The target is a bacterial nuclear transport factor 2 family protein.

Target sequence: MISRKAGDRFAREWEASWNSHDIDRIIGHYAEDVVLVSPIAGELLGDPEVRGIEPVRQYFTKGLQAYPDLRFEVLDVLCGVDSIVLHYVNQNGTRASEFMQLDPEGKVVRMVAHYSDTERGV

Starting antibody Fv, with heavy (HC) and light (LC) chains each numbered sequentially: VH: EVQLVESGGGLVQPGGSLRLSCAASGFTLSSRFIHWVRQAPGKGLEWVASIRPSINSTSYADSVKGRFTISADTSKNTAYLQMNSLRAEDTAVYYCARSGRSGRYDPFFPLIGAFDYWGQGTLVTVSS VL: DIQMTQSPSSLSASVGDRVTITCRASQSVGKFFAWYQQKPGKAPKLLIYSATSLQSGVPSRFSGSRSGTDFTLTISSLQPEDFATYYCQQRLLHPLTFGQGTKVEIK

Here is the predicted structure of the unmutated complex.
């Protein structure tokens, strides 16, 4: 089971990496064979799964370009056997929860994004 | 009825300034993105600036950065474009438009909606 | 920056013709894409949002499609009121960008 201390450390570093907007620091949290599952990837790429570190790097880079003022605040961390759930909010008050399965080195091998329902646009 | 009404256009000399207004009705300005789009005579559409008033998030085209400032006064339900150091190439009809979010909200992408309502435009002429 | 390249720049067609206008994005924009119609002296009007969805109040003769980075606006039977300039737009990344326009003229 991942300890609360280890989960908190991961969450603080994950938050700091994203808030630095440094893609290399962000990617350092993810394994070479990572799989990211996101609803927006389905809309953007035609596939909700982004497989492998280089496709994930490119996907995250698009997010940073689309959102130059992006800031996250982690609200809670829930720890499982070999996974965590991060609950966080962005600078606009948009909430998300992400299931993250970690390898023995503490890197994300699978991430499944969960969003609250929000206002629909045209 | 959703409506956007631009005002403040006119004739100005190079190096001069103008402030454009975009008065919104039929919706709350803070619930949307507001955009300025310009069109030089006989030319296509060019995005100029955007604001999300709820968080005062702004963005600008490179051609206007440092010279133009987009802002919003949510108490008056009105957006503004302050244009300084005007140049001849800024001559255009200036439209304001709104958009919202499209689809499910993603914390990584702003998900700017299509521009579903436009004002009728205000002409800015920069000439000696 | 994402470049939006429309084709053709202009066309002439007769009432009743099927008209097709294309727009290519320089990189993937997914469904963050729209078509606008602009008549002389008027503001642009939204026709198609999310690449394929018809805006309320737009006649059913208009349709949009997407294949990868290629987008198509089709007018199935051209009407006199469809004489206008048509613009594509991407809204995924800043700067937000429009195509250069396609002017549709009636023969």
């Amino acid at each position: 089971m991942i300890s609360r201390k280890a989960g908190d450390r991961f969450a603080r570093e994950w938050e700091a990496s994203w808030n630095s907007h440094d893609i290399d620091r962000i990617i350092g949290h993810y394994a070479e064979d990572v799989v990211l599952v996101s609803p927006i990837a389905g809309e953007l790429l035609g596939d909700p799964e982004v497989r492998g570190i280089e496709p994930v790097r490119q996907y995250f880079t698009k997010g940073l370009q689309a959102y130059p003022d992006l800031r996250f605040e982690v609200l809670d961390v829930l720890c499982g056997v070999d996974s965590i759930v991060l609950h966080y909010v962005n600078q606009n008050g948009t909430r998300a929860s992400e299931f993250m399965q970690l390898d023995p080195e503490g890197k994300v091998v699978r991430m499944v994004a969960h969003y609250s329902d929000t206002e629909r646009g045209v | 009825e959703v409506q956007l009404v631009e005002s403040g256009g006119g004739l100005v000399q190079p190096g001069g300034s103008l402030r454009l207004s975009c008065a919104a009705s039929g919706f709350t300005l803070s619930s949307r993105f507001i955009h300025w789009v310009r069109q030089a005579p006989g030319k296509g559409l060019e995005w100029v600036a955007s604001i999300r008033p709820s968080i005062n998030s702004t963005s600008y085209a490179d051609s206007v950065k440092g010279r133009f400032t987009i802002s919003a006064d949510t108490s008056k339900n009105t957006a503004y474009l302050q244009m300084n150091s005007l140049r001849a190439e800024d001559t255009a009809v200036y439209y304001c438009a709104r958009s919202g979010r499209s689809g499910r909200y993603d914390p990584f992408f702003p998900l700017i909606g299509a521009f579903d309502y436009w004002g009728q435009g205000t002409l800015v002429t920069v000439s000696s | 920056d994402i470049q939006m390249t429309q084709s053709p720049s202009s066309l002439s067609a007769s009432v009743g013709d099927r008209v097709t206008i294309t727009c290519r994005a320089s990189q993937s924009v997914g469904k963050f894409f729209a078509w606008y119609q602009q008549k002389p002296g008027k503001a642009p009007k939204l026709l198609i949002y999310s690449a394929t969805s018809l805006q309320s109040g737009v006649p059913s003769r208009f349709s949009g499609s997407r294949s990868g980075t290629d987008f198509t606006l089709t007018i199935s039977s051209l009407q006199p009121e469809d004489f206008a300039t048509y613009y594509c737009q991407q809204r995924l990344l800043h700067p937000l960008t429009f195509g250069q326009g396609t002017k549709v003229e009636i023969k």

All structures and outcomes here are computed predictions, not measurements.

The first mutant has glutamate in place of HC Asp116 and tyrosine in place of LC Leu92. Its parent, the starting design, has no reliable pose from which to read contacts. Predicted affinity sinks below the parent's. The mutant also lacks a reliable pose, so the loss is unexplained.

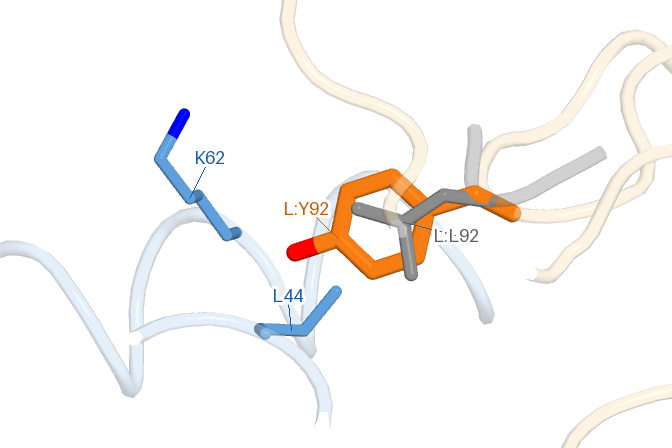
Tyrosine (orange) in place of LC Leu92 (gray), with target Leu44 and Lys62 (blue). Here and below, any dashes link polar atoms that lie close in one sampled model; the text goes by what most predictions agree on, which may be fewer bonds.

Next, isoleucines go in place of HC Arg52 and HC Tyr105, and aspartate in place of HC Ser102, all with unknown contacts. The computed verdict is detrimental. Again no dependable pose shows why, and the parent stays.

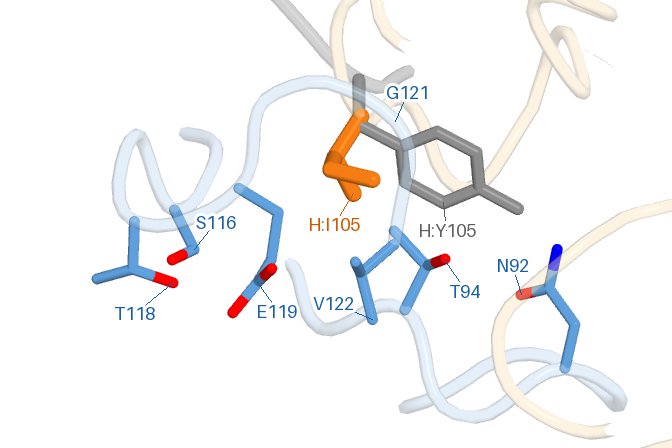
Isoleucine in place of HC Tyr105, with target Asn92, Thr94 and Thr118.

Now put tyrosine in place of HC Phe33 and proline in place of HC Arg101, still without known contacts. The modelled complex is tighter, and this mutant becomes the parent. A pose emerges in which HC Pro101 grazes target Glu119 and HC Tyr33 has no consistent partner. Contacts explain little, though proline may stiffen the CDR-H3 loop.

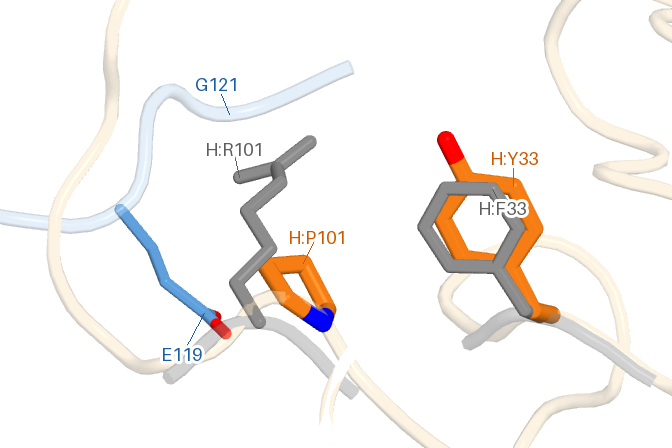
Proline in place of HC Arg101 and tyrosine in place of HC Phe33, with target Glu119 and Gly121.

Consider glycine in place of HC Ile55, arginine in place of HC Tyr105 and alanine in place of HC Pro107. On the target, the isoleucine touches Asn92; the tyrosine Thr94, Thr118 and Arg120; and the proline a patch including Tyr88, Asn90 and Tyr115. One would expect far tighter binding, and all three carry forward. HC Gly55 makes little contact, HC Arg105 forms a salt bridge with target Asp117, and the HC Ala107 backbone hydrogen-bonds to target Tyr115 as well as Asn90. Charge pairing and a backbone freed from proline's ring may both help.

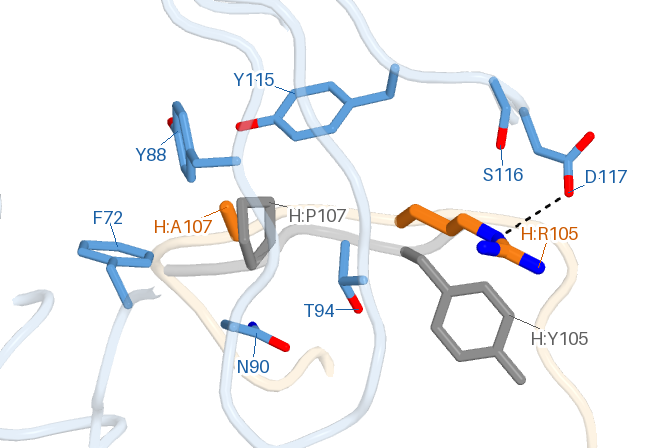
Alanine in place of HC Pro107 and arginine in place of HC Tyr105, with target Asn90, Tyr115 and Asp117.

Take tryptophan in place of HC Tyr33, leucine in place of HC Ala107 and tyrosine in place of LC Leu93. In the parent, these respectively hydrogen-bond to target Asn92, touch Tyr88 and Tyr115, and lie against Lys62, Gln65 and Ala66. In the prediction, they appear to compromise binding severely. No reliable pose survives, perhaps because the larger side chains crowd the interface.

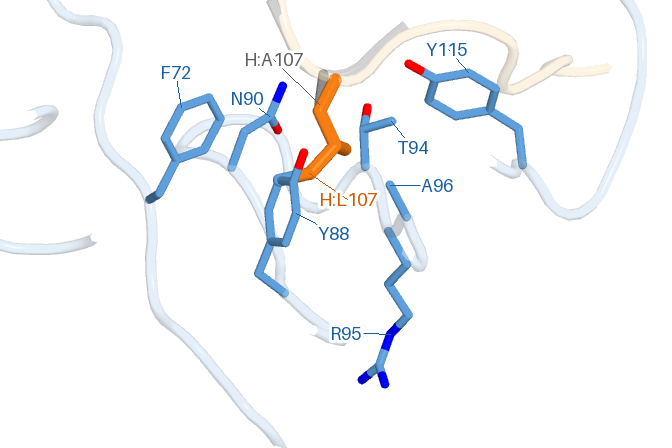
Leucine in place of HC Ala107, with target Phe72, Tyr88 and Tyr115.

Another mutant has tyrosine in place of HC Asp106, which touches target Ile40, and phenylalanine in place of HC Pro110, which touches target Ala66 and Tyr67. Its predicted affinity falls far below the parent's. The pose becomes uncertain, suggesting that the loop cannot accommodate one or both aromatic rings.

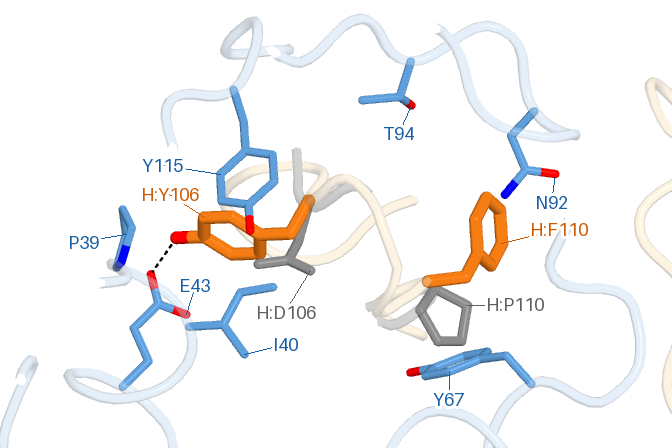
Tyrosine in place of HC Asp106 and phenylalanine in place of HC Pro110, with target Ile40 and Tyr67.

Now try tyrosine in place of HC Arg52, which rests on target Asn92, and aspartate in place of HC Gly103, which grazes target Glu119. The computed verdict is beneficial, giving a new parent. HC Tyr52 keeps the Asn92 contact, while HC Asp103 meets target Arg120. Their opposite charges may help, although no salt bridge appears.

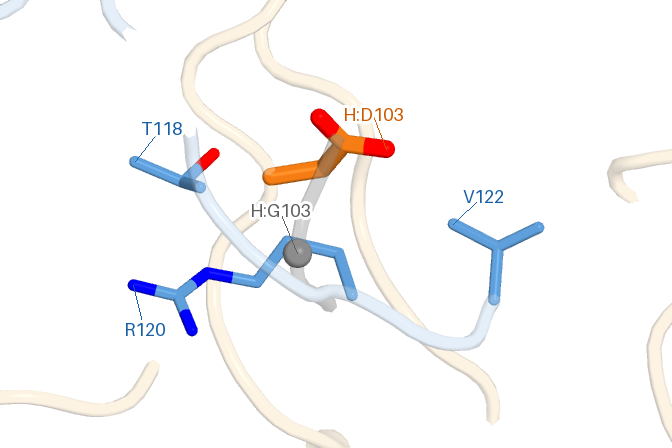
Aspartate in place of HC Gly103, with target Thr118, Arg120 and Val122 and the old binder overlaid on the new pose.

Next come histidine in place of HC Gly55, tryptophan in place of HC Phe109 and threonine in place of HC Leu111. On the target, the glycine brushes Gln91 and Asn92, the phenylalanine nestles among helical residues including Ile40, Leu44 and Tyr59, and the leucine touches Ile40. The modelled complex is far weaker. It has no dependable pose, possibly because a close hydrophobic fit is disrupted.

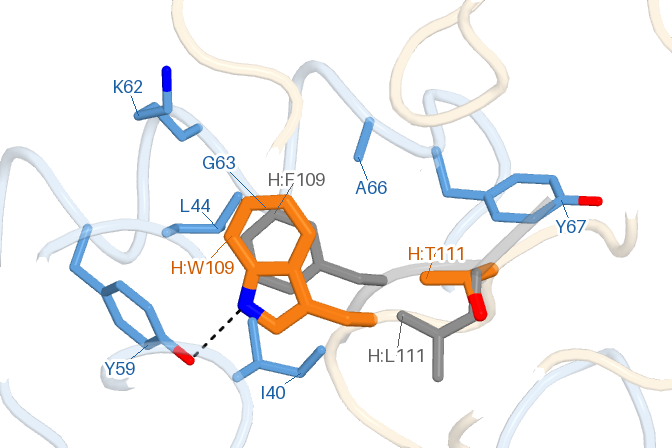
Tryptophan in place of HC Phe109 and threonine in place of HC Leu111, with target Ile40, Leu44 and Tyr59.

Put valine in place of HC Tyr52, which touches target Asn92, and threonine in place of HC Pro101, which touches target Arg120. One would expect much weaker binding. The valine still reaches Asn92, but the threonine only skims Arg120, and hydrogen bonds from HC Tyr33 to target Asn92 and HC Thr58 to target Asp69 disappear. The loops may have shifted.

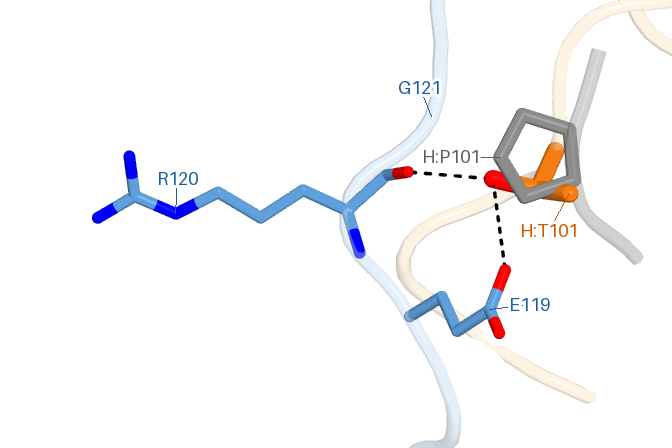
Threonine in place of HC Pro101, with target Glu119, Arg120 and Gly121.

Consider isoleucine in place of HC Arg105, now only brushing target Pro39, Tyr115, Ser116 and Thr118, and serine in place of LC Leu93, which lies against target Lys62, Gln65 and Ala66. The pair is predicted to compromise binding greatly. The isoleucine meets target Asp117, the serine keeps only Ala66, and HC Asp103 loses target Arg120. A nonpolar group beside an acid and reduced helix coverage are plausible costs.

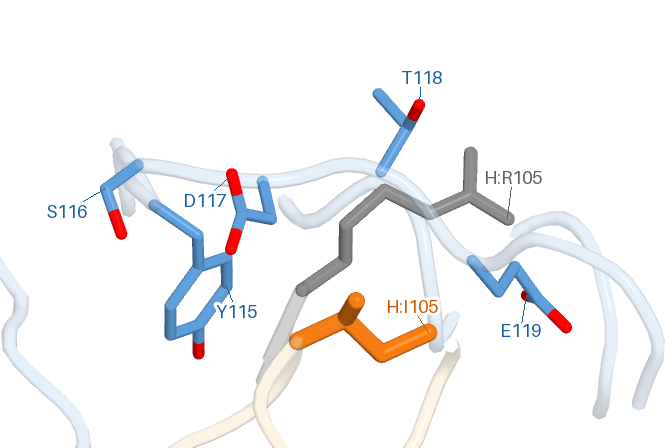
Isoleucine in place of HC Arg105, with target Tyr115, Asp117 and Thr118.

Now lysine goes in place of HC Ala107, whose backbone bonds to target Asn90, and asparagine in place of LC Leu93, on target Lys62, Gln65 and Ala66. Predicted affinity drops far below the parent's. No reliable pose remains. Lysine may fit poorly among the target's aromatic residues, or asparagine may sacrifice nonpolar packing.

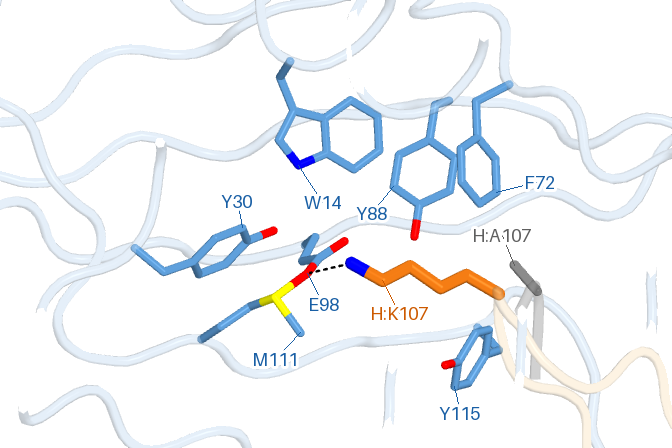
Lysine in place of HC Ala107, with target Trp14, Phe72, Tyr88 and Glu98.

Take phenylalanines in place of HC Arg104 and LC His94, and methionine in place of LC Leu93. On the target, the arginine touches Thr118, the histidine hydrogen-bonds to the Gln65 and Ala66 backbone, and the leucine covers that same helix. The computed verdict is beneficial, and this mutant becomes the parent. HC Phe104 lies against target Pro39, Ile40 and Glu43, LC Met93 retains target Lys62 and Ala66, and LC Phe94 makes only glancing contact. The new packing may outweigh the lost hydrogen bonds.

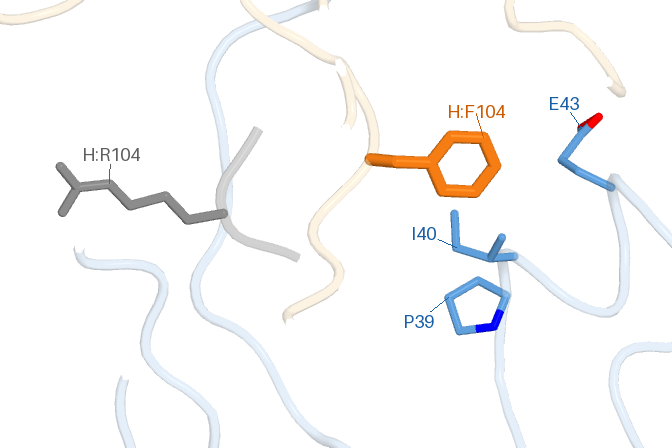
Phenylalanine in place of HC Arg104, with target Pro39, Ile40 and Glu43 and the old binder overlaid on the new pose.

Try serine in place of HC Gly55, glycine in place of HC Asp103 and leucine in place of LC Arg91. The old glycine grazes target Gln91 and Asn92, the aspartate skims target Thr118 through Arg120, and the arginine has no consistent partner. The modelled complex is about as tight, so the parent stays. HC Ser55 hydrogen-bonds to target Asn92, but HC Pro101 loses target Arg120, perhaps offsetting the gain.

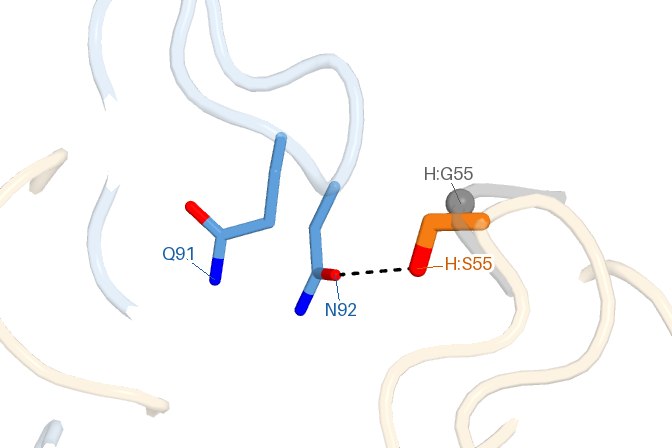
Serine in place of HC Gly55, with target Gln91 and Asn92.

Serine in place of HC Gly55 and glycine in place of HC Asp103 now join arginine in place of HC Thr58, which brushes target Asp69. One would expect weaker binding. The serine again bonds to target Asn92 and the arginine only grazes Asp69, while HC Phe108 loses target Trp14 and LC Gln27 its bond to target Lys62. The new arginine may be responsible, but LC 91 also differs from the previous mutant.

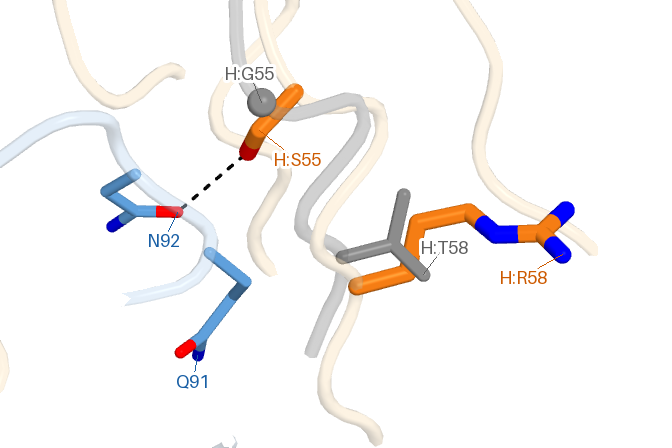
Serine in place of HC Gly55 and arginine in place of HC Thr58, with target Gln91 and Asn92.

The best design carries HC Tyr33, Tyr52, Gly55, Pro101, Asp103, Phe104, Arg105 and Ala107, plus LC Met93 and Phe94. It is predicted to bind far better than the start, with moderate confidence in its interface.

Final sequence: VH: EVQLVESGGGLVQPGGSLRLSCAASGFTLSSRYIHWVRQAPGKGLEWVASIYPSGNSTSYADSVKGRFTISADTSKNTAYLQMNSLRAEDTAVYYCARSGPSDFRDAFFPLIGAFDYWGQGTLVTVSS VL: DIQMTQSPSSLSASVGDRVTITCRASQSVGKFFAWYQQKPGKAPKLLIYSATSLQSGVPSRFSGSRSGTDFTLTISSLQPEDFATYYCQQRLMFPLTFGQGTKVEIK

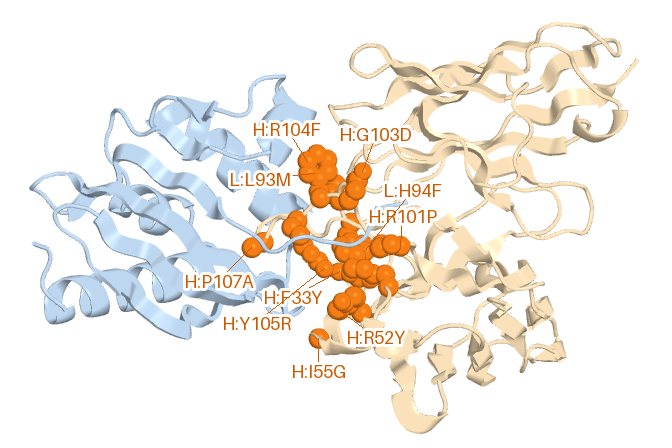
The final complex, with the target pale blue, the binder pale orange and changed side chains as orange spheres.

The predictions favor an interface carried by a largely hydrophobic CDR-H3. HC Phe108 meets target Trp14, Trp18, Phe72 and Tyr88, while HC Phe104, Phe109, Pro110 and Leu111 cover the target's helices, aided by leucine or methionine at LC 93. They also favor proline at HC 101, arginine at HC 105, and a small alanine at HC 107 whose backbone bonds to target Asn90 and Tyr115. Around target Asn92, they favor tyrosines at HC 33 and 52, hydrogen bonding from HC Ser57, and a small residue at HC 55.

They disfavor long side chains at HC 107, added bulk at HC 106, 109 and 110, beta-branched residues at HC 52 and 105, and polar ones at LC 93. Because the mutations come in groups, each single-position preference remains an inference.